# Variants of a helical minibinder against an ArsR-type protein

A leucine on a loop of the target marked the middle of this binding site, with a proline and a glutamate close by and a tryptophan on a neighboring strand. The target was an HTH arsR-type domain-containing protein, and the starting design was an 85-residue minibinder. Structures and outcomes alike were computed: a prediction, not an assay, decided each call.

Target sequence: MADELEPAELAAVFGALSNPARLAIMQWLKDPSDFPPQLEPAEQVGVCLKHIQSRAGVSQSTASQYMAVLQRAHLVTSTKIGPWVHYKRNADYLDRLTETIKTDL

Starting binder: DNLSKYELIHRIKMIIAKGFAEKYLKNGGKISEKDAKEIEKKSDKEVIEKYGEENLDLAKRLFEQLKEMASFMSAEEFLKYYKSR

Predicted structure:
Amino acid sequence: MADELEPAELAAVFGALSNPARLAIMQWLKDPSDFPPQLEPAEQVGVCLKHIQSRAGVSQSTASQYMAVLQRAHLVTSTKIGPWVHYKRNADYLDRLTETIKTDL
Amino acid sequence: DNLSKYELIHRIKMIIAKGFAEKYLKNGGKISEKDAKEIEKKSDKEVIEKYGEENLDLAKRLFEQLKEMASFMSAEEFLKYYKSR
Repeated sequence: MADELEPAELAAVFGALSNPARLAIMQWLKDPSDFPPQLEPAEQVGVCLKHIQSRAGVSQSTASQYMAVLQRAHLVTSTKIGPWVHYKRNADYLDRLTETIKTDL
Repeated sequence: DNLSKYELIHRIKMIIAKGFAEKYLKNGGKISEKDAKEIEKKSDKEVIEKYGEENLDLAKRLFEQLKEMASFMSAEEFLKYYKSR
């Protein structure tokens, strides 16, 4: 049963989290209710990119790049509603990451 | 009423979205800045009447988000979004 991440997957996760801004975003996404009110329920669909951008204090293109890196490492999932993309933590993958760290590191 | 935060946001969102939808159906086109101010005034009044003045700041935040969303959409796209909510 493949509950653990492969070495290459684990390395990609650490790479994605090595940037302090991207790490902070992952931490903020633990509490979607701490972001300003948005049209769609953040706990269900994730936090809209605009709110992530505003909290990080970066350009829209920089915020989009940060989220692309996190998504490529499978740390977040995205949902598009209307013209806006929302991001939330990938809970199942993070559980696998936690188990890999406990078992192999 | 002791509505959940999510349910309150949804109800206020629908009040505001109704205002945009009515303007689209009446005018058949773009929402001017004057139209947007009229929508906001009407929706603020309804929010106060139904949910109390303490929710006016929330209503204004949701209004700005819906106004921005509408600026990226055609009337048809917005009406489809509104009906799906």

In the starting model, binder K13, Q65, L66 and M69 surrounded target L39. K13 hydrogen-bonded to that leucine's backbone, and Q65 to the backbone of both target P37 and L39. Binder I9 and L58 lay against target P37, and binder Y6 against target P41. Target E40 formed salt bridges with binder K13 and R85 and a hydrogen bond with binder Y81. Binder E68 paired with target K50, binder E68 and M69 met target W84, and binder F72 rested on target P83.

Each step changed the current lead, meaning the best binder up to that point.

## Step 1: I9Y

In this binder, I9Y sharply reduced predicted binding. The isoleucine, on helix 1, had rested against target P37. The variant could not be placed reliably, so crowding by the larger tyrosine was only a possible explanation. The starting design remained the current lead.

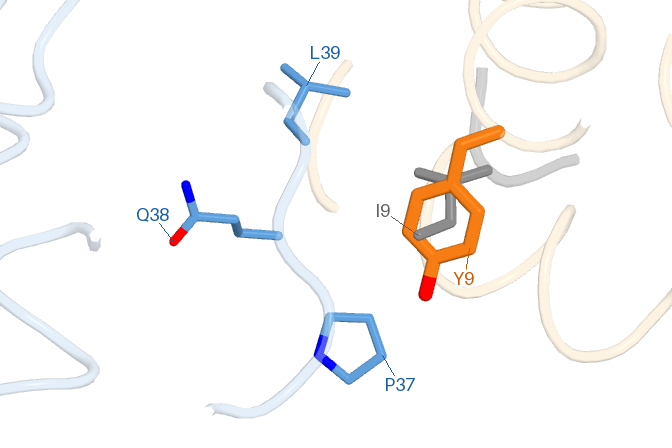
I9Y near target P37, Q38 and L39, with the old side chain gray, the new one orange and target residues blue. Throughout, dashed lines are the polar contacts of just the one model drawn; the text follows the consensus of the predictions, so the two can differ.

## Step 2: Y6K

The predicted effect of Y6K on binding was entered as unfavorable. The helix 1 tyrosine had laid its ring against target P41. Lysine substituted a flexible, charged chain, but without a dependable model of the complex the cause stayed unclear. The change was dropped.

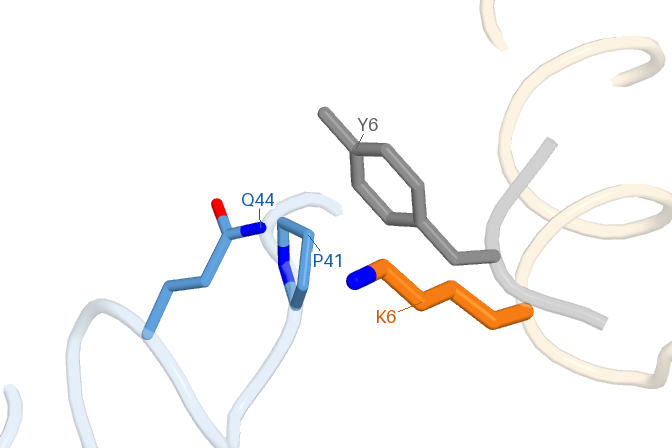
Y6K beside target P41 and Q44.

## Step 3: L58V, E68F

Incorporating L58V and E68F was predicted to reduce affinity. On helix 3, L58 had touched target P37, while E68 had paired with target K50 and leaned on target W84. Valine's shorter reach or phenylalanine's lack of charge could have been responsible, though the new contacts were uncertain. Neither change was kept.

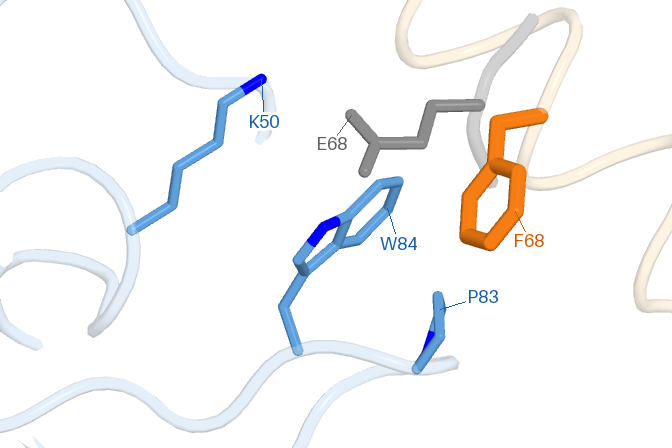
E68F with target K50, P83 and W84.

## Step 4: Y6F, M69A, Y81I, R85L

Y6F, M69A, Y81I and R85L were evaluated together, and the computed call was strongly unfavorable. No trustworthy arrangement emerged. Y6F retained the ring that had met target P41, but M69A cut back the helix 3 side chain spanning target L39 and W84. Y81I and R85L removed polar partners of target E40. The blame could not be divided, and the current lead stood.

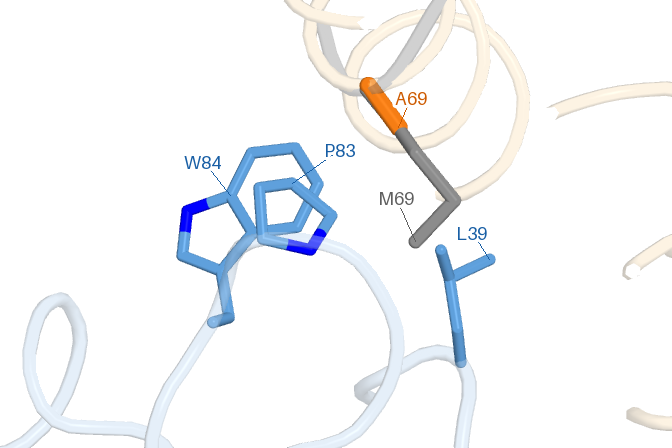
M69A laid onto the earlier design's pose, with target L39, P83 and W84.

## Step 5: R85Q

Here is what R85Q did to this binder: it raised predicted affinity. The terminal arginine had formed a salt bridge with target E40, which the neutral glutamine only grazed. That bridge was apparently dispensable, perhaps because binder K13 and Y81 already served the same carboxylate, but the contacts did not explain the gain. The variant became the current lead.

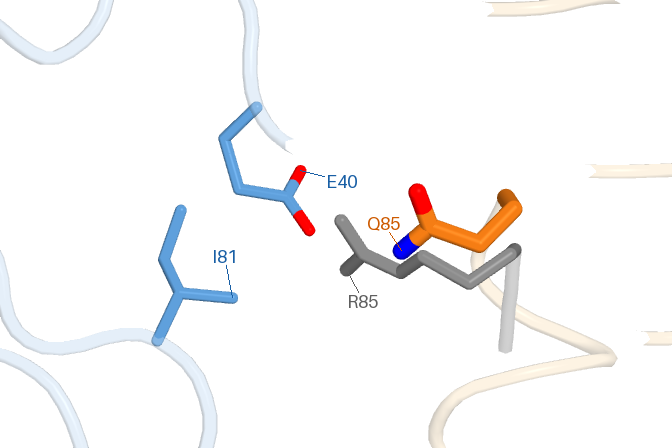
R85Q near target E40 and I81.

## Step 6: Y6W, L62G

In this binder, Y6W with L62G greatly reduced modelled binding and left the bound position unresolved. Binder Y6 had met target P41, and binder L62, on helix 3, had sat against target L39. Glycine offers no side chain and tends to loosen helices, a plausible cause, although the bulkier tryptophan may have contributed. Both were discarded.

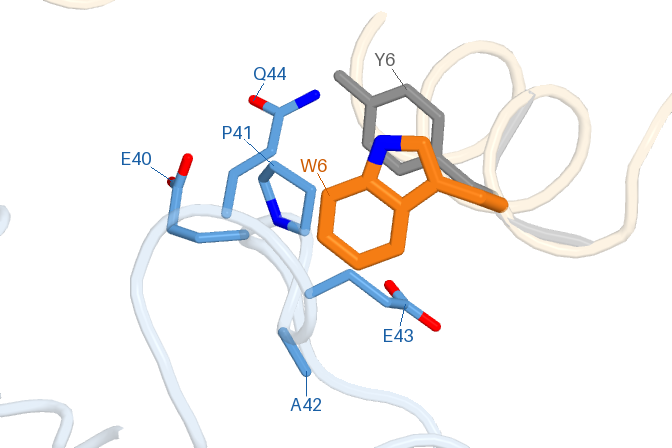
Y6W laid onto the earlier design's pose, with target E40 through Q44.

## Step 7: Q65K, E68Q, M69Q, F72S

The entry for Q65K, E68Q, M69Q and F72S listed their predicted effect as highly unfavorable. This face of helix 3 had supplied hydrogen bonds to the target loop's backbone, the salt bridge to target K50, and cover for target L39, P83 and W84. The replacements probably disturbed both polar pairing and nonpolar fit, but no reliable structure confirmed it. None was retained.

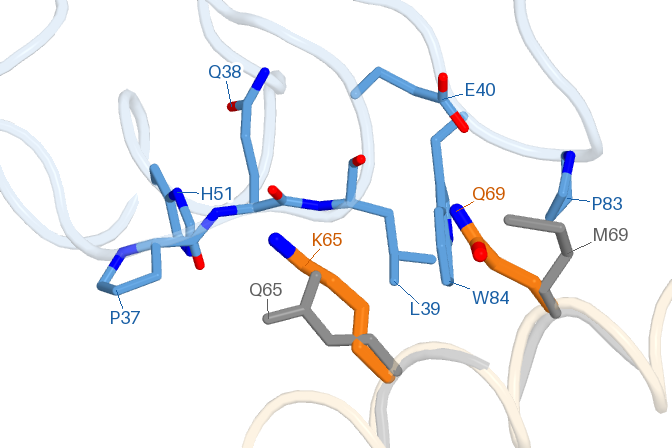
M69Q and Q65K laid onto the earlier design's pose, with target residues including P37, L39, P83 and W84.

## Step 8: L58K

Incorporating L58K lowered the expected affinity. Lysine still lay against target P37, and new contacts joined binder R61 to target P36 and binder L62 to target P37 and Q38. However, target E40 lost its bonds to binder K13 and Y81, and binder M69 left target P83. Those distant losses seemed to outweigh the added contact, and leucine stayed.

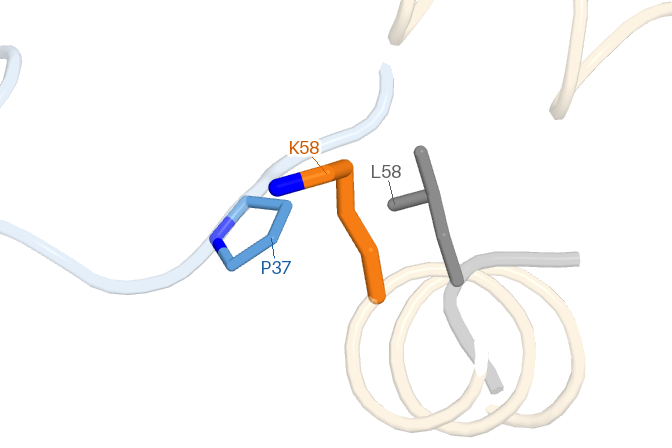
L58K beside target P37.

## Step 9: Y6F, I9A, L58I, M73L

On evaluation, Y6F, I9A, L58I and M73L drew a strongly unfavorable prediction. Binder Y6 and L58 had met target P41 and P37, respectively. Binder I9 had only skimmed target P37 through L39, and binder M73, in a loop, had brushed target G82. The replacements were all nonpolar, suggesting that shape mattered, but their placement was too uncertain to tell. The current lead held.

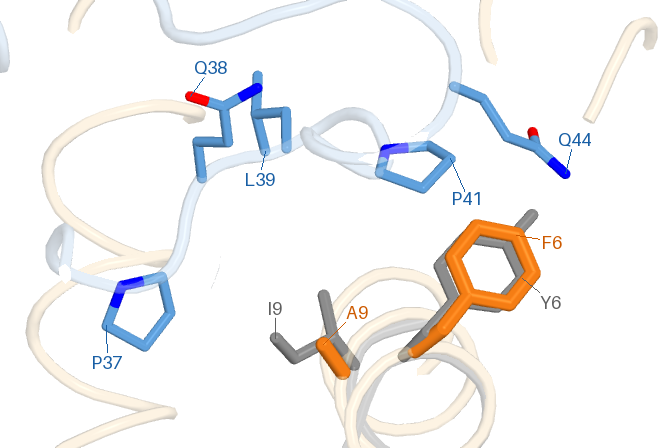
Y6F and I9A with target P37, Q38, L39, P41 and Q44.

## Step 10: R61D, L66M

Here is what R61D and L66M did: they raised computed affinity. On helix 3, R61 had lacked a lasting target contact, and aspartate just reached target P37. Methionine met target L39 as leucine had. Its flexible chain may have fitted better, or the charge reversal may have helped; the contacts did not settle it. Both entered the current lead.

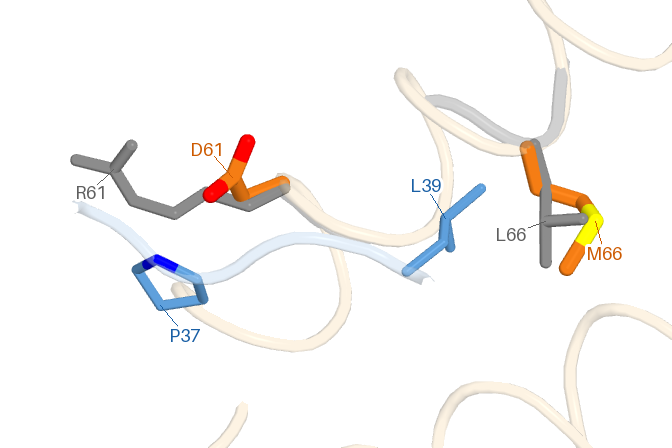
L66M and R61D near target P37 and L39.

## Step 11: Y6E, A17F, L62I, M69F

In this binder, Y6E, A17F, L62I and M69F cut predicted binding severely. Binder position 6 shifted from target E43 to P41, and position 17 stayed off the interface. Binder F69 kept methionine's partners and added target I81 and G82, while binder I62 nearly lost target L39. Broader contact did not rescue the combination, possibly because the fit around that leucine suffered. The set was dropped.

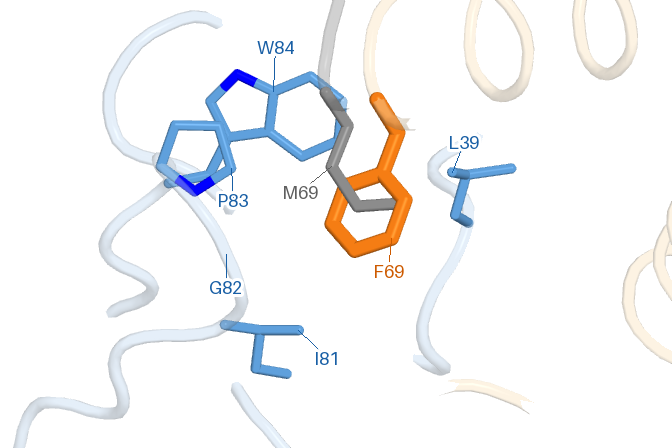
M69F among target L39, I81, G82, P83 and W84.

## Step 12: K5V, I9V, Q65Y, M69Y

The modelled effect of K5V, I9V, Q65Y and M69Y was listed as very unfavorable. Binder K5 had hydrogen-bonded to the backbone of target S33, which a valine side chain cannot do, and binder I9 had met target P37. Tyrosines replacing Q65 and M69 may have crowded target L39 and broken the glutamine's hydrogen bonds, though the variant's geometry was unreliable. Nothing carried forward.

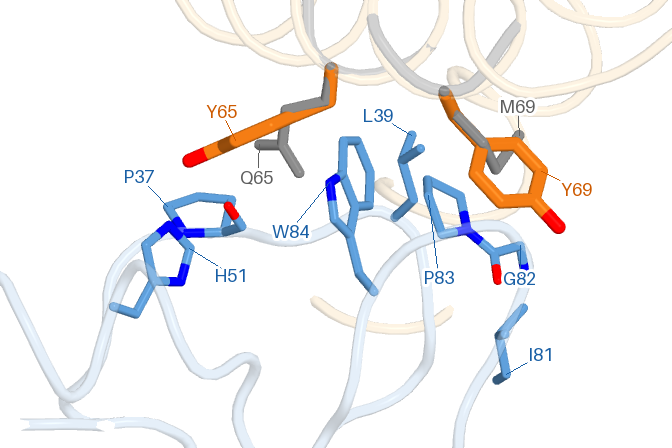
Q65Y and M69Y laid onto the earlier design's pose, with target residues including P37, L39, P83 and W84.

## Step 13: Y6S, E22K, A36E, F72E

Incorporating Y6S, E22K, A36E and F72E boosted predicted affinity by a large margin. Binder E72 kept phenylalanine's contact with target P83 and also reached target W84, forming a hydrogen bond. A carboxylate suits the indole NH of tryptophan, making this a plausible contributor, though it was not isolated. Y6S gave up contact with target E43, while binder positions 22 and 36, on helices 1 and 2, had no consistent target partners before or after. All four joined the current lead.

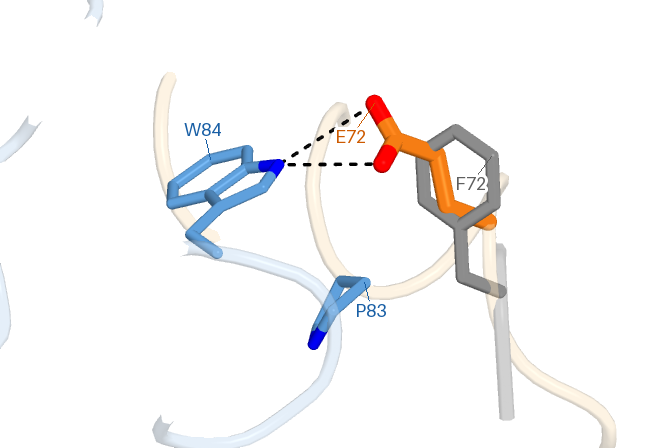
F72E beside target P83 and W84.

## Step 14: D61I, Y81T

D61I and Y81T were evaluated for predicted binding, and the call was strongly unfavorable. Binder position 61 grazed target P37 either way. On helix 4, Y81 had hydrogen-bonded to target E40 and lain against it and target I81; threonine merely brushed target I81 and G82. Binder Y82 picked up a hydrogen bond to target E40, and binder Q65 reached target W84, apparently without compensating. Neither change survived.

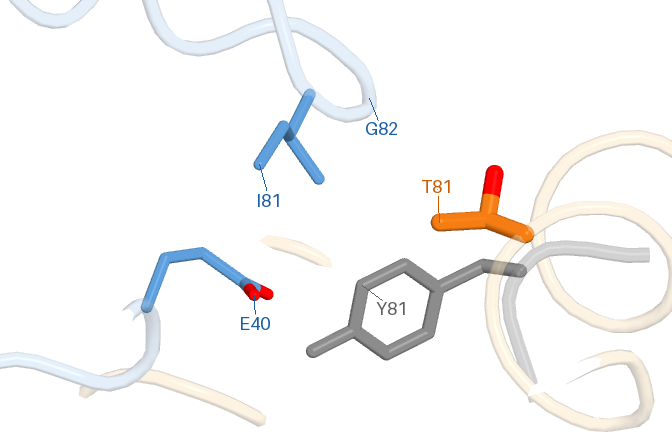
Y81T with target E40, I81 and G82.

## Step 15: Q65S, M69Q

Here is what Q65S and M69Q did: they lowered modelled affinity steeply. Serine still touched target L39 but lost the hydrogen bonds to the loop backbone, presumably for lack of reach. Binder Q69 kept target L39 and W84 but lost P83, and binder I9 came away from target P37. Either change could have driven the decline, and both were set aside.

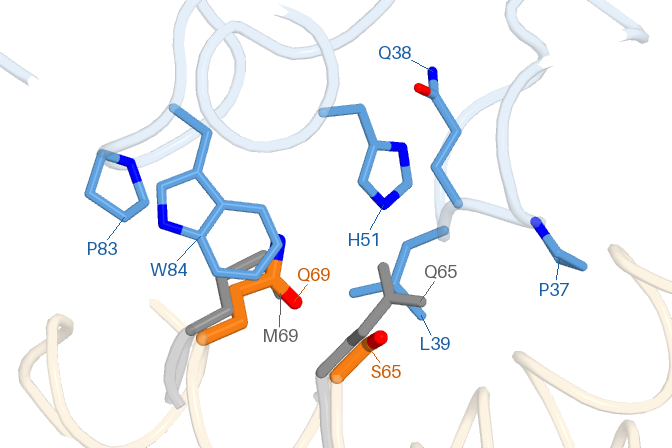
M69Q and Q65S with target residues including P37, L39, P83 and W84.

## Step 16: I9M

In this binder, I9M reduced predicted binding. Methionine preserved the contact with target P37, but binder K13, a helical turn away, lost its hydrogen bond to the backbone of target L39. As with I9Y, a longer side chain may have disturbed how the loop sat. Isoleucine was retained.

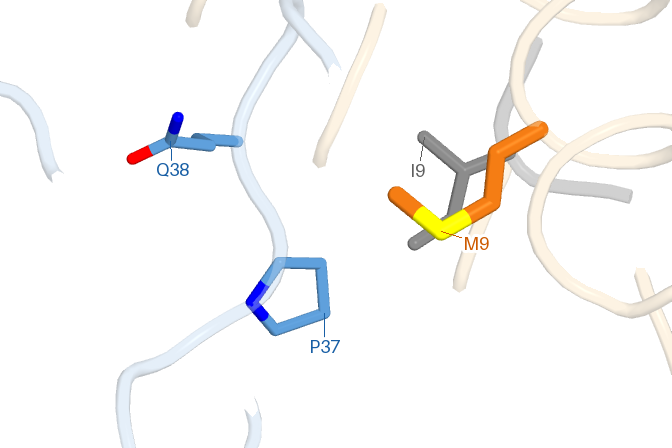
I9M near target P37 and Q38.

## Step 17: R11K, L62I, M66G, E72S

The entry for R11K, L62I, M66G and E72S gave the computed effect as strongly unfavorable. Binder position 11 stayed clear of the target. Binder I62 and G66 scarcely reached target L39, and binder S72 kept target P83 but lost W84 and its hydrogen bond. Elsewhere, binder Q65 gained target Q38 and binder M69 gained target I81 and G82, while binder M73 and Y81 lost target P83 and I81, respectively. Poorer cover of target L39 and W84 was a likely cause. The current lead was unchanged.

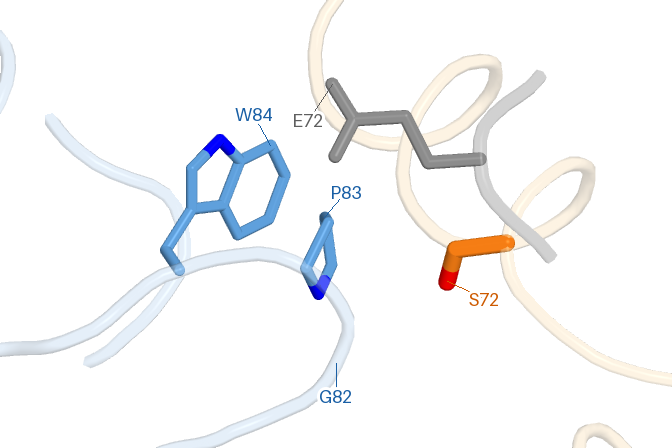
E72S beside target G82, P83 and W84.

## The best-ranked design

The variant from step 13 finished on top, far ahead of the start and with a confidently predicted interface. It carried Y6S, E22K, A36E, R61D, L66M, F72E and R85Q.

Final binder: DNLSKSELIHRIKMIIAKGFAKKYLKNGGKISEKDEKEIEKKSDKEVIEKYGEENLDLAKDLFEQMKEMASEMSAEEFLKYYKSQ

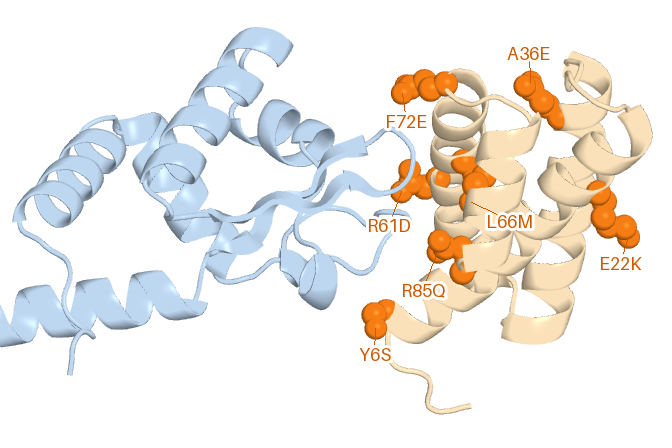
The whole final complex, with the target pale blue, the binder pale orange and side chains that differ from the start as orange spheres.

## What this target wants from a binder

The predictions favored a nonpolar cradle for target L39, built from binder L62, M66 and M69, with the long polar side chains of binder K13 and Q65 hydrogen-bonding to the loop backbone. Beside target P37, they favored branched aliphatic residues: isoleucine outranked tyrosine and methionine at binder position 9, and leucine outranked lysine at 58.

Around that center, the favored design met target E40 with the positive charge of binder K13 and the hydroxyl of binder Y81, while glutamine outranked arginine at position 85. Binder glutamates 68 and 72 flanked target W84, the first pairing with target K50 and the second hydrogen-bonding to the tryptophan. Binder position 6 needed no aromatic ring in that design.

The predictions disfavored variants with glycine or isoleucine at binder position 62, glycine at 66, replacements for Q65, E68 or M69, or smaller residues at 81. Because those changes came in combinations, they argued for keeping the cradle and its polar contacts intact as a whole, without establishing the cost of any one change.